User: A tryptophan on one of its helices marks the site on this target, a bacterial flavodoxin-like domain-containing protein.

Target: MKLLIVYATREGQTKKIAFRLAEHLKDSGAEVVVHNSRLPFSLELRAFDHLVFGASMHAGGLEQEIREFIGRHQTEISARPRSFFLVLLSAATKDKALRDAWLRDAESKFKQQIPVVFHHFEMVAGALRYSKYPLPLKWVMRRIARQAGEGTDISKDYEYTDWDQVKNFAKTIVSET

Starting minibinder: QSPIEIAVEAGKKVNFSKFREDDEDEDEDEEDEEEEEKNRANFRRFLDILMKILDENPEKAPKLLQIIWYFLQ

Structure prediction before any mutation:
């Protein structure tokens, strides 16, 4: 079985998730191609048994590169099995009612921007990296994180990604290809 | 205009690459002092907007983190 993963990121958490997902799929015996959506794409989509897409949710919506790729190839994508993993920090929110509300909002905005319905859609938590930030931003982030029930030790980085979730997503893709 | 849209527009005005601590690029030149001050002012405004939104809408905290996270990655 041959799988394609197309991701949009600036070498961040979405990329890490995409490559970890690829590792799980390869461990299941699949041939996996991982493509950065910022680069030219020259392969035939019909050569793949399942298409996987990954992007983070921006405040203004999905990353433009992934929206453009899907729009450009919409007919070919819609003709075969396809899955999407959406990366957003809101998936790490501890308050269940608030998390569910924000995830519903994110899914609604995703559907408004992406004209394709996916066989599998997964919302995956990202990471919070205080070590990369200037002090005024760290203090503001700490206050916001405290209100959101997230990590507040600004001397640490926090990865909220549930790697078992990513592994199970890979199993779902394999079982339904 | 919603509070979230206001925060996003404020963040777009900030050049966050000026705050990367891991940047080992040695060809950083002296920047225009006026442009650097403008960027710092835009950054302060962004932070002020975030804190105002948090104070008035504490339930939006996860979304505010998502906004910050996106600009910094």
């Amino acid at each position: 079985m041959k799988l394609l993963i197309v991701y949009a990121t600036r070498e961040g958490q979405t990329k890490k998730i995409a490559f970890r997902l690829a590792e799980h799929l390869k461990d299941s015996g699949a041939e996996v191609v991982v493509h950065n959506s910022r680069l030219p794409f020259s392969l035939e989509l019909r050569a793949f048994d399942h298409l996987v897409f990954g992007a983070s949710m921006h405040a203004g919506g999905l990353e433009q590169e992934i929206r453009e790729f899907i729009g450009r190839h919409q007919t070919e994508i819609s003709a075969r099995p396809r899955s999407f993993f959406l990366v957003l920090l809101s998936a790490a929110t501890k308050d269940k009612a608030l998390r569910d509300a924000w995830l519903r909002d994110a899914e609604s905005k995703f559907k408004q921007q992406i004209p394709v319905v996916f066989h599998h859609f997964e919302m995956v938590a990202g990471a919070l990296r205080y070590s990369k930030y200037p002090l005024p931003l760290k203090w503001v982030m700490r206050r916001i994180a405290r209100q959101a029930g997230e990590g507040t030790d600004i001397s640490k980085d926090y990865e909220y990604t549930d790697w078992d979730q990513v592994k199970n997503f890979a199993k779902t893709i394999v079982s339904e290809t | 205009q919603s509070p979230i849209e206001i925060a996003v527009e404020a963040g777009k005005k900030v050049n966050f690459s000026k705050f990367r601590e891991d940047d080992e690029d040695e060809d950083e030149d002296e920047e225009d002092e006026e442009e650097e001050e403008k960027n710092r002012a835009n950054f302060r405004r962004f932070l002020d907007i975030l804190m105002k939104i948090l104070d008035e809408n504490p339930e939006k905290a996860p979304k505010l983190l998502q906004i910050i996270w996106y600009f910094l990655q």

How should I read the comparisons?

Advisor: Each mutant of the binder is compared with the running best, initially the starting design. All structures and binding effects are a model's predictions, not measurements.

User: On the binder's third helix, Leu47 touches target Pro136, Leu137 and Val140, and Met51 touches Val140 and Arg143. On its fourth, Leu72 meets target Tyr133, Leu137 and Met141. What happens with L47E, M51L and L72F?

Advisor: Predicted binding is roughly unchanged, so the starting design stays. Glu47 and Leu51 keep the old partners, Glu47 adds a hydrogen bond to Leu137's backbone, and Phe72 trades Met141 for Pro134. Gains and losses could be cancelling.

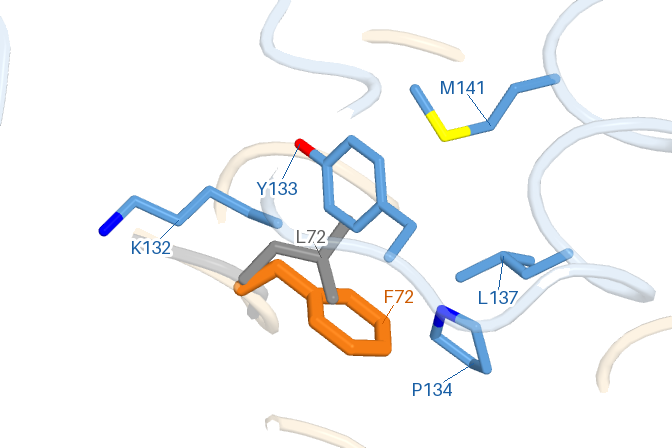
L72F near target Tyr133, Pro134 and Leu137, with the old side chain gray, the new orange and target residues blue. Throughout, dashed lines are the polar contacts of just the one model drawn; a bond that most other predictions lack is treated as absent in the text.

User: Does M51I alone, beside target Val140 and Arg143, enhance binding?

Advisor: No, predicted binding is about the same, and it isn't kept. Ile51 touches both residues, suggesting that several nonpolar shapes fit.

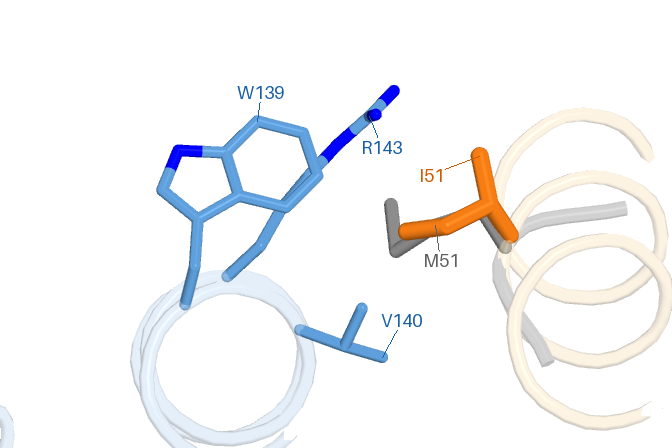
M51I beside target Val140 and Arg143.

User: Does L72K improve complementarity where the leucine meets target Tyr133, Leu137 and Met141?

Advisor: No, predicted binding worsens, and no reliable bound structure emerges. Putting a charge in this nonpolar patch is probably costly.

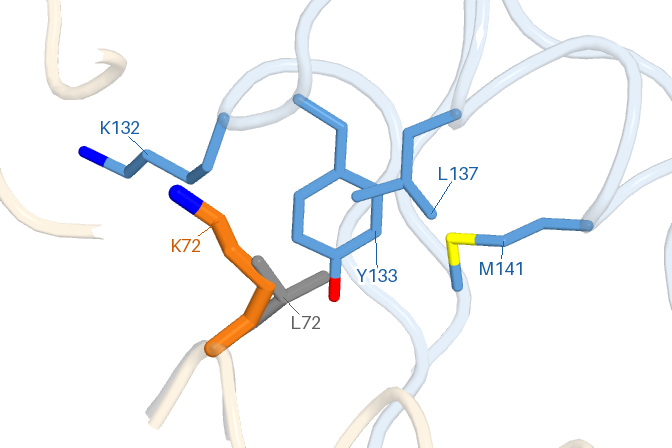
L72K overlaid on the earlier pose, near target Tyr133, Leu137 and Met141.

User: Loop residue Asp22 grazes target Lys132, and Ala61, on the fourth helix, rests against target Gln147 and Ala148. Should the D22P, A61E mutant bind worse than the running best?

Advisor: Yes, it is predicted to bind worse, with its placement uncertain. Glutamate may crowd the alanine's spot, or proline may constrain the loop.

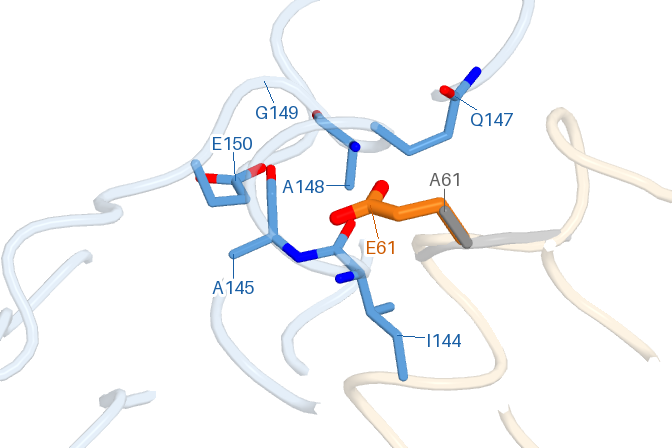
A61E overlaid on the earlier pose, near target Gln147 and Ala148.

User: Leu64, on the fourth helix, contacts target Ile144. Give a verdict on L64G: tighter, looser or the same?

Advisor: Looser, by prediction, with no dependable pose. Glycine removes the nonpolar side chain and tends to destabilize helices; either could matter.

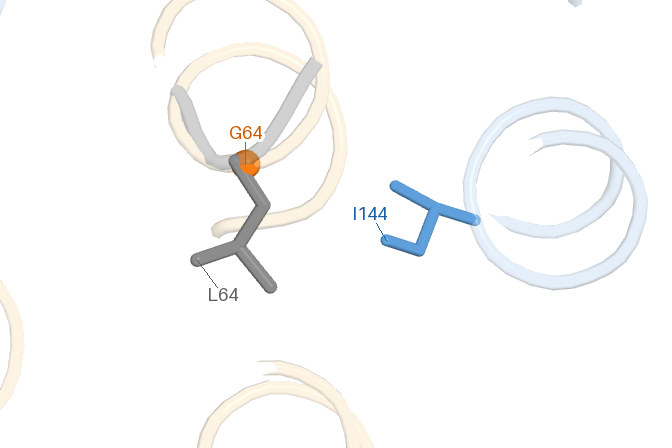
L64G overlaid on the earlier pose, beside target Ile144.

User: Along that helix, Pro62 touches target Trp102 and Ala148, and Tyr70 touches His58. Trp69 meets target Ser56 and Val87 and hydrogen-bonds to Ala127's backbone. What happens with P62T, W69F and Y70K?

Advisor: Little changes in predicted binding, so none is kept. Thr62 grazes Ala148, Phe69 finds target Leu89, Leu128 and Met141, and Lys70 lies against Trp102. Binder Arg20 also gains a salt bridge to target Glu11, so new contacts may offset lost ones.

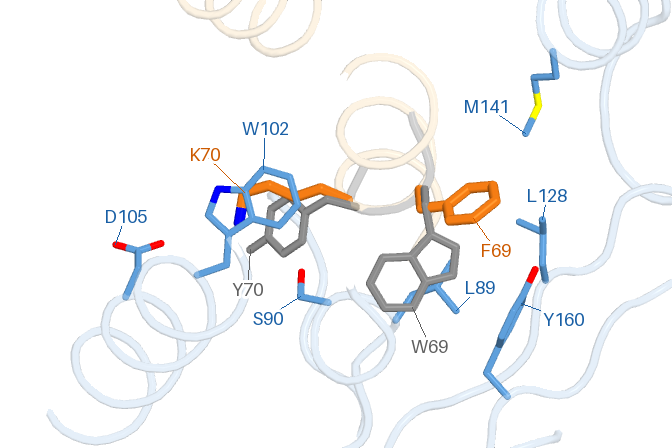
W69F and Y70K near target Leu89, Trp102, Leu128 and Met141, with the old binder overlaid on the new pose.

User: Binder Lys63 sits near the like charge of target Lys109. Does K63R enhance binding?

Advisor: No, predicted binding is essentially unaltered. Arg63 only brushes target Trp102 and is still positive, which may explain why.

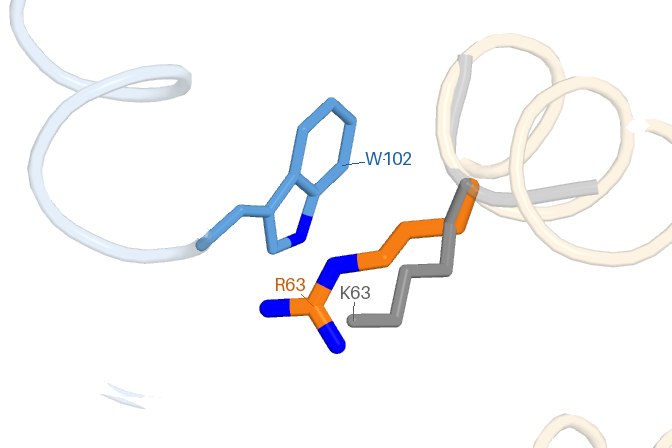
K63R near target Trp102, with the old binder overlaid on the new pose.

User: Phe19, on the second helix, touches target Pro134. Leu47 covers target Pro136, Leu137 and Val140, and Ala61 meets Gln147 and Ala148. Do F19V, L47F and A61M improve complementarity?

Advisor: No, predicted binding is far worse, with no trustworthy pose. Extra bulk at 47 or 61 may obstruct docking, or valine may leave a gap at 19.

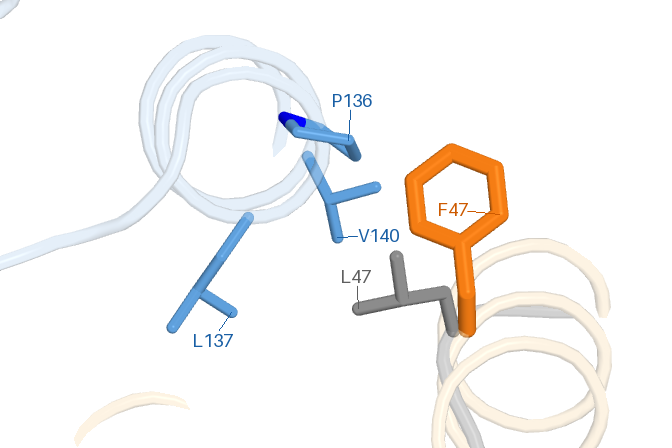
L47F overlaid on the earlier pose, near target Pro136, Leu137 and Val140.

User: Arg20, on the second helix, has no steady partner. Gln66, on the fourth, touches target Leu88 and hydrogen-bonds to the backbone of Met57 and Leu89. Should R20L with Q66A bind worse?

Advisor: No, it should bind far better, and it becomes the running best. Leu20 contacts target Arg10 and Tyr133, while Ala66 sits against Trp102. Binder Lys63 gains target Leu98, Trp69 gains Ala92, and Gln73 hydrogen-bonds to Leu89's backbone. A smaller residue at 66 may let the helix settle differently, though neither replacement is tested alone.

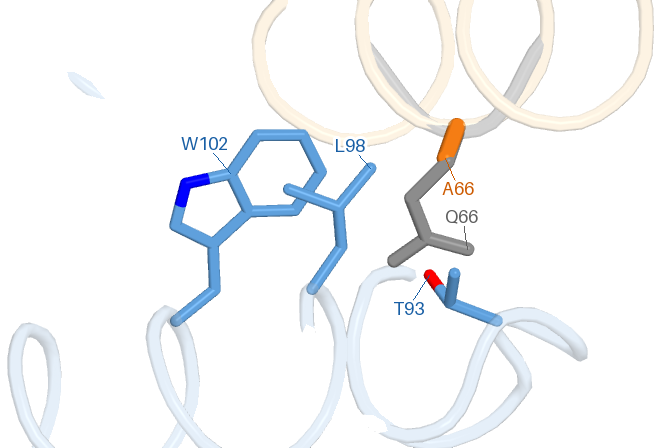
Q66A near target Thr93, Leu98 and Trp102, with the old binder overlaid on the new pose.

User: Now Phe43, on the third helix, touches target Pro134 and Leu137. Tyr70 meets target Ala59 and Trp102 and hydrogen-bonds to Asp105 and Lys109. Your verdict on F43K with Y70D?

Advisor: Looser, the prediction says. The pose shifts, Lys43 has no steady partner, and Asp70 lies by target His58 and Ala59, with a backbone hydrogen bond to His58. Losing either ring's packing could be responsible.

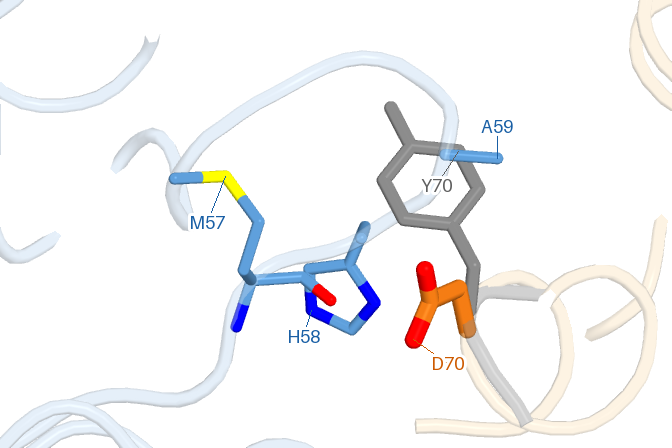
Y70D near target His58 and Ala59, with the old binder overlaid on the new pose.

User: Leu20 touches target Arg10 and Tyr133, loop residue Glu24 has no steady partner, and third-helix Leu54 meets target Arg143, Ile144 and Gln147. What happens with L20P, E24A and L54M?

Advisor: Predicted binding stays about level, and the running best stands. Pro20 and Ala24 make no steady contact, and Met54 loses Ile144. This hints that Leu20's contacts are dispensable, although binder Phe19 reaching target Leu137 may compensate.

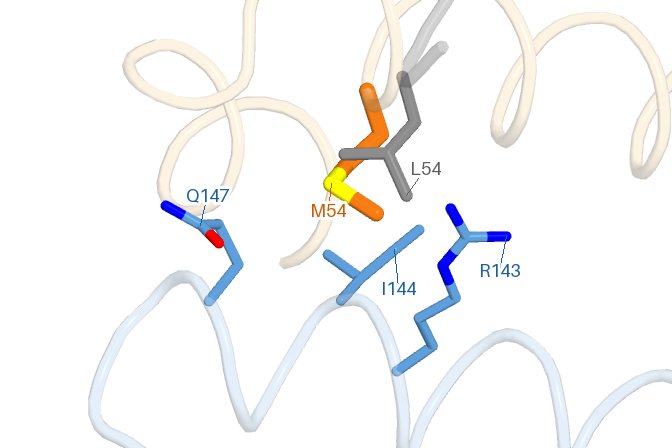
L54M beside target Arg143, Ile144 and Gln147.

User: Leu72 still meets target Tyr133, Leu137 and Met141. Does L72W enhance binding?

Advisor: No, it reduces predicted binding. Trp72 swaps Met141 for Pro134, and binder Leu20 loses Tyr133. Phenylalanine makes the same swap in a mutant with no net penalty, so tryptophan's extra bulk is the likelier problem.

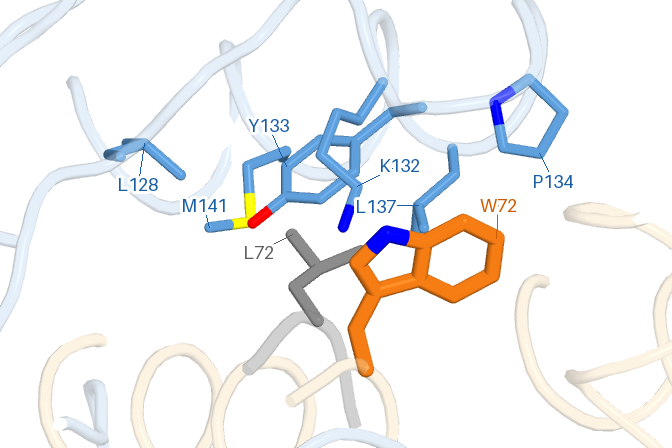
L72W among target Tyr133, Pro134, Leu137 and Met141.

User: Loop residue Asp32 has no steady partner. On the fourth helix, Lys63 touches target Asp95 and Leu98, and Ile67 touches Trp102. Do D32T, K63Q and I67V improve complementarity?

Advisor: Yes, predicted binding improves, making this the running best. Gln63 keeps both partners and adds a hydrogen bond to Asp95, Val67 stays on Trp102, and Thr32 remains unengaged. The hydrogen bond may help, but its effect isn't isolated.

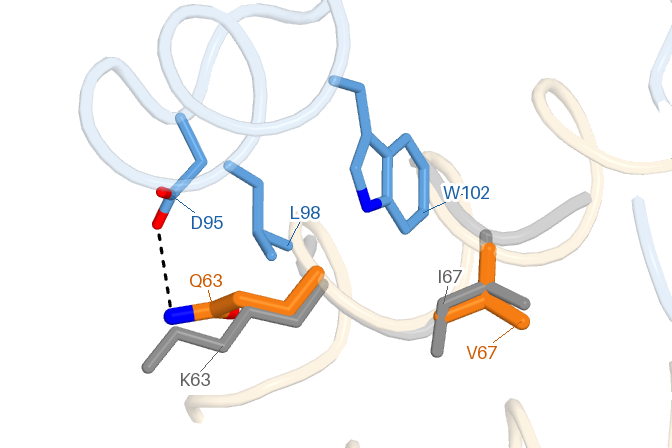
K63Q and I67V beside target Asp95, Leu98 and Trp102.

User: Loop residue Glu21 grazes target Lys132. Should E21G bind worse?

Advisor: No, it should bind about the same, and Glu21 stays. Gly21 just skims target Arg10, suggesting a peripheral position.

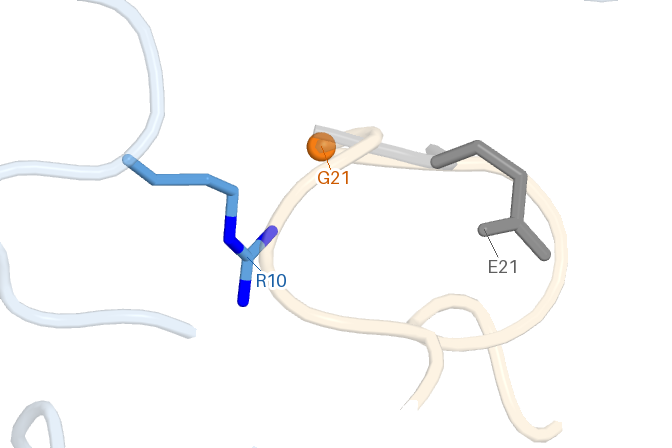
E21G near target Arg10.

User: Pro62, early in the fourth helix, rests on target Ala148. Your verdict on P62T alone?

Advisor: Tighter, as modelled, and it becomes the running best. Thr62 only brushes target Lys94, Asp95 and Ala148, so contacts don't explain the gain. The earlier mutant containing it shows no benefit, so context may matter.

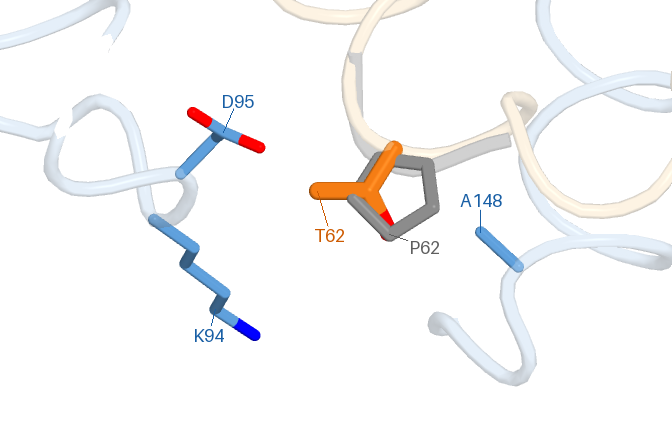
P62T near target Lys94, Asp95 and Ala148.

User: Loop residue Asp23 has no steady partner, Leu64 touches target Ile144, and Trp69 meets target Leu89, Ala92, Thr93, Leu128 and Tyr160. What happens with D23E, L64I and W69F?

Advisor: Predicted binding gets weaker. Glu23 grazes target Arg38, Ile64 keeps Ile144, and Phe69 loses Ala92 and Thr93. The smaller ring may underfill this pocket, which Trp69 occupies differently when the earlier W69F mutant comes out level. The other replacements could also contribute.

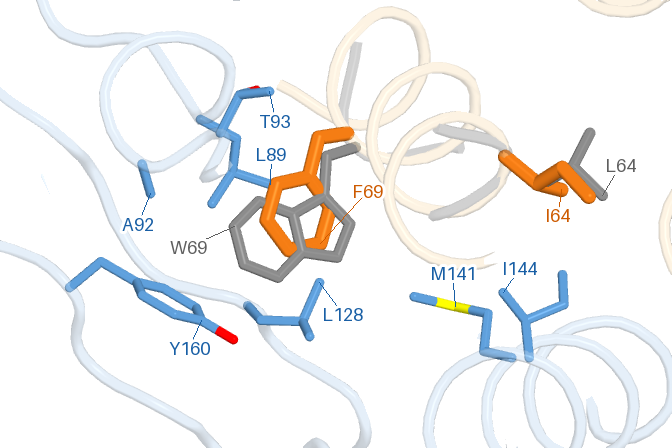
W69F and L64I near target Leu89, Ala92, Thr93, Leu128, Ile144 and Tyr160.

User: Which design is best overall, and what does this target want?

Advisor: The best carries R20L, D32T, P62T, K63Q, Q66A and I67V. It is predicted to bind far better than the start, with a confidently modelled interface.

Final binder: QSPIEIAVEAGKKVNFSKFLEDDEDEDEDEETEEEEEKNRANFRRFLDILMKILDENPEKATQLLAVIWYFLQ

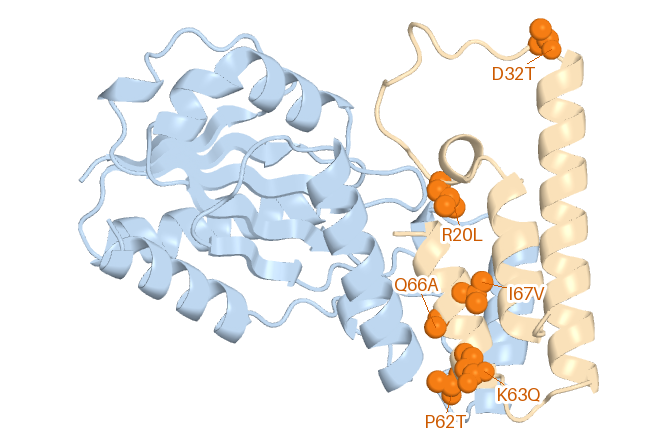
The final complex, target pale blue and binder pale orange, with side chains that differ from the start as orange spheres.

The predictions favor nonpolar cover along the target helix from Pro136 to Ala148, supplied by binder Phe43, Leu47, Leu50, Met51, Leu54, Leu64, Ile68 and Leu72. Position 51 tolerates other nonpolar shapes.

Against target Trp102, they favor compact Ala66 and Val67 alongside aromatic Tyr70. Trp69 fills the pocket by target Leu89, Leu128 and Tyr160, and Thr62 is preferred over proline in this setting. Polar contacts complete the interface: binder Gln63 with target Asp95, Tyr70 with Lys109, and Gln73 with Leu89's backbone and Ser90.

The clearest things to avoid are lysine or tryptophan at 72 and glycine at 64. Larger residues at 61, charges at 43 and 70 together, and a smaller ring at 69 also look risky, though that evidence comes only from combined replacements.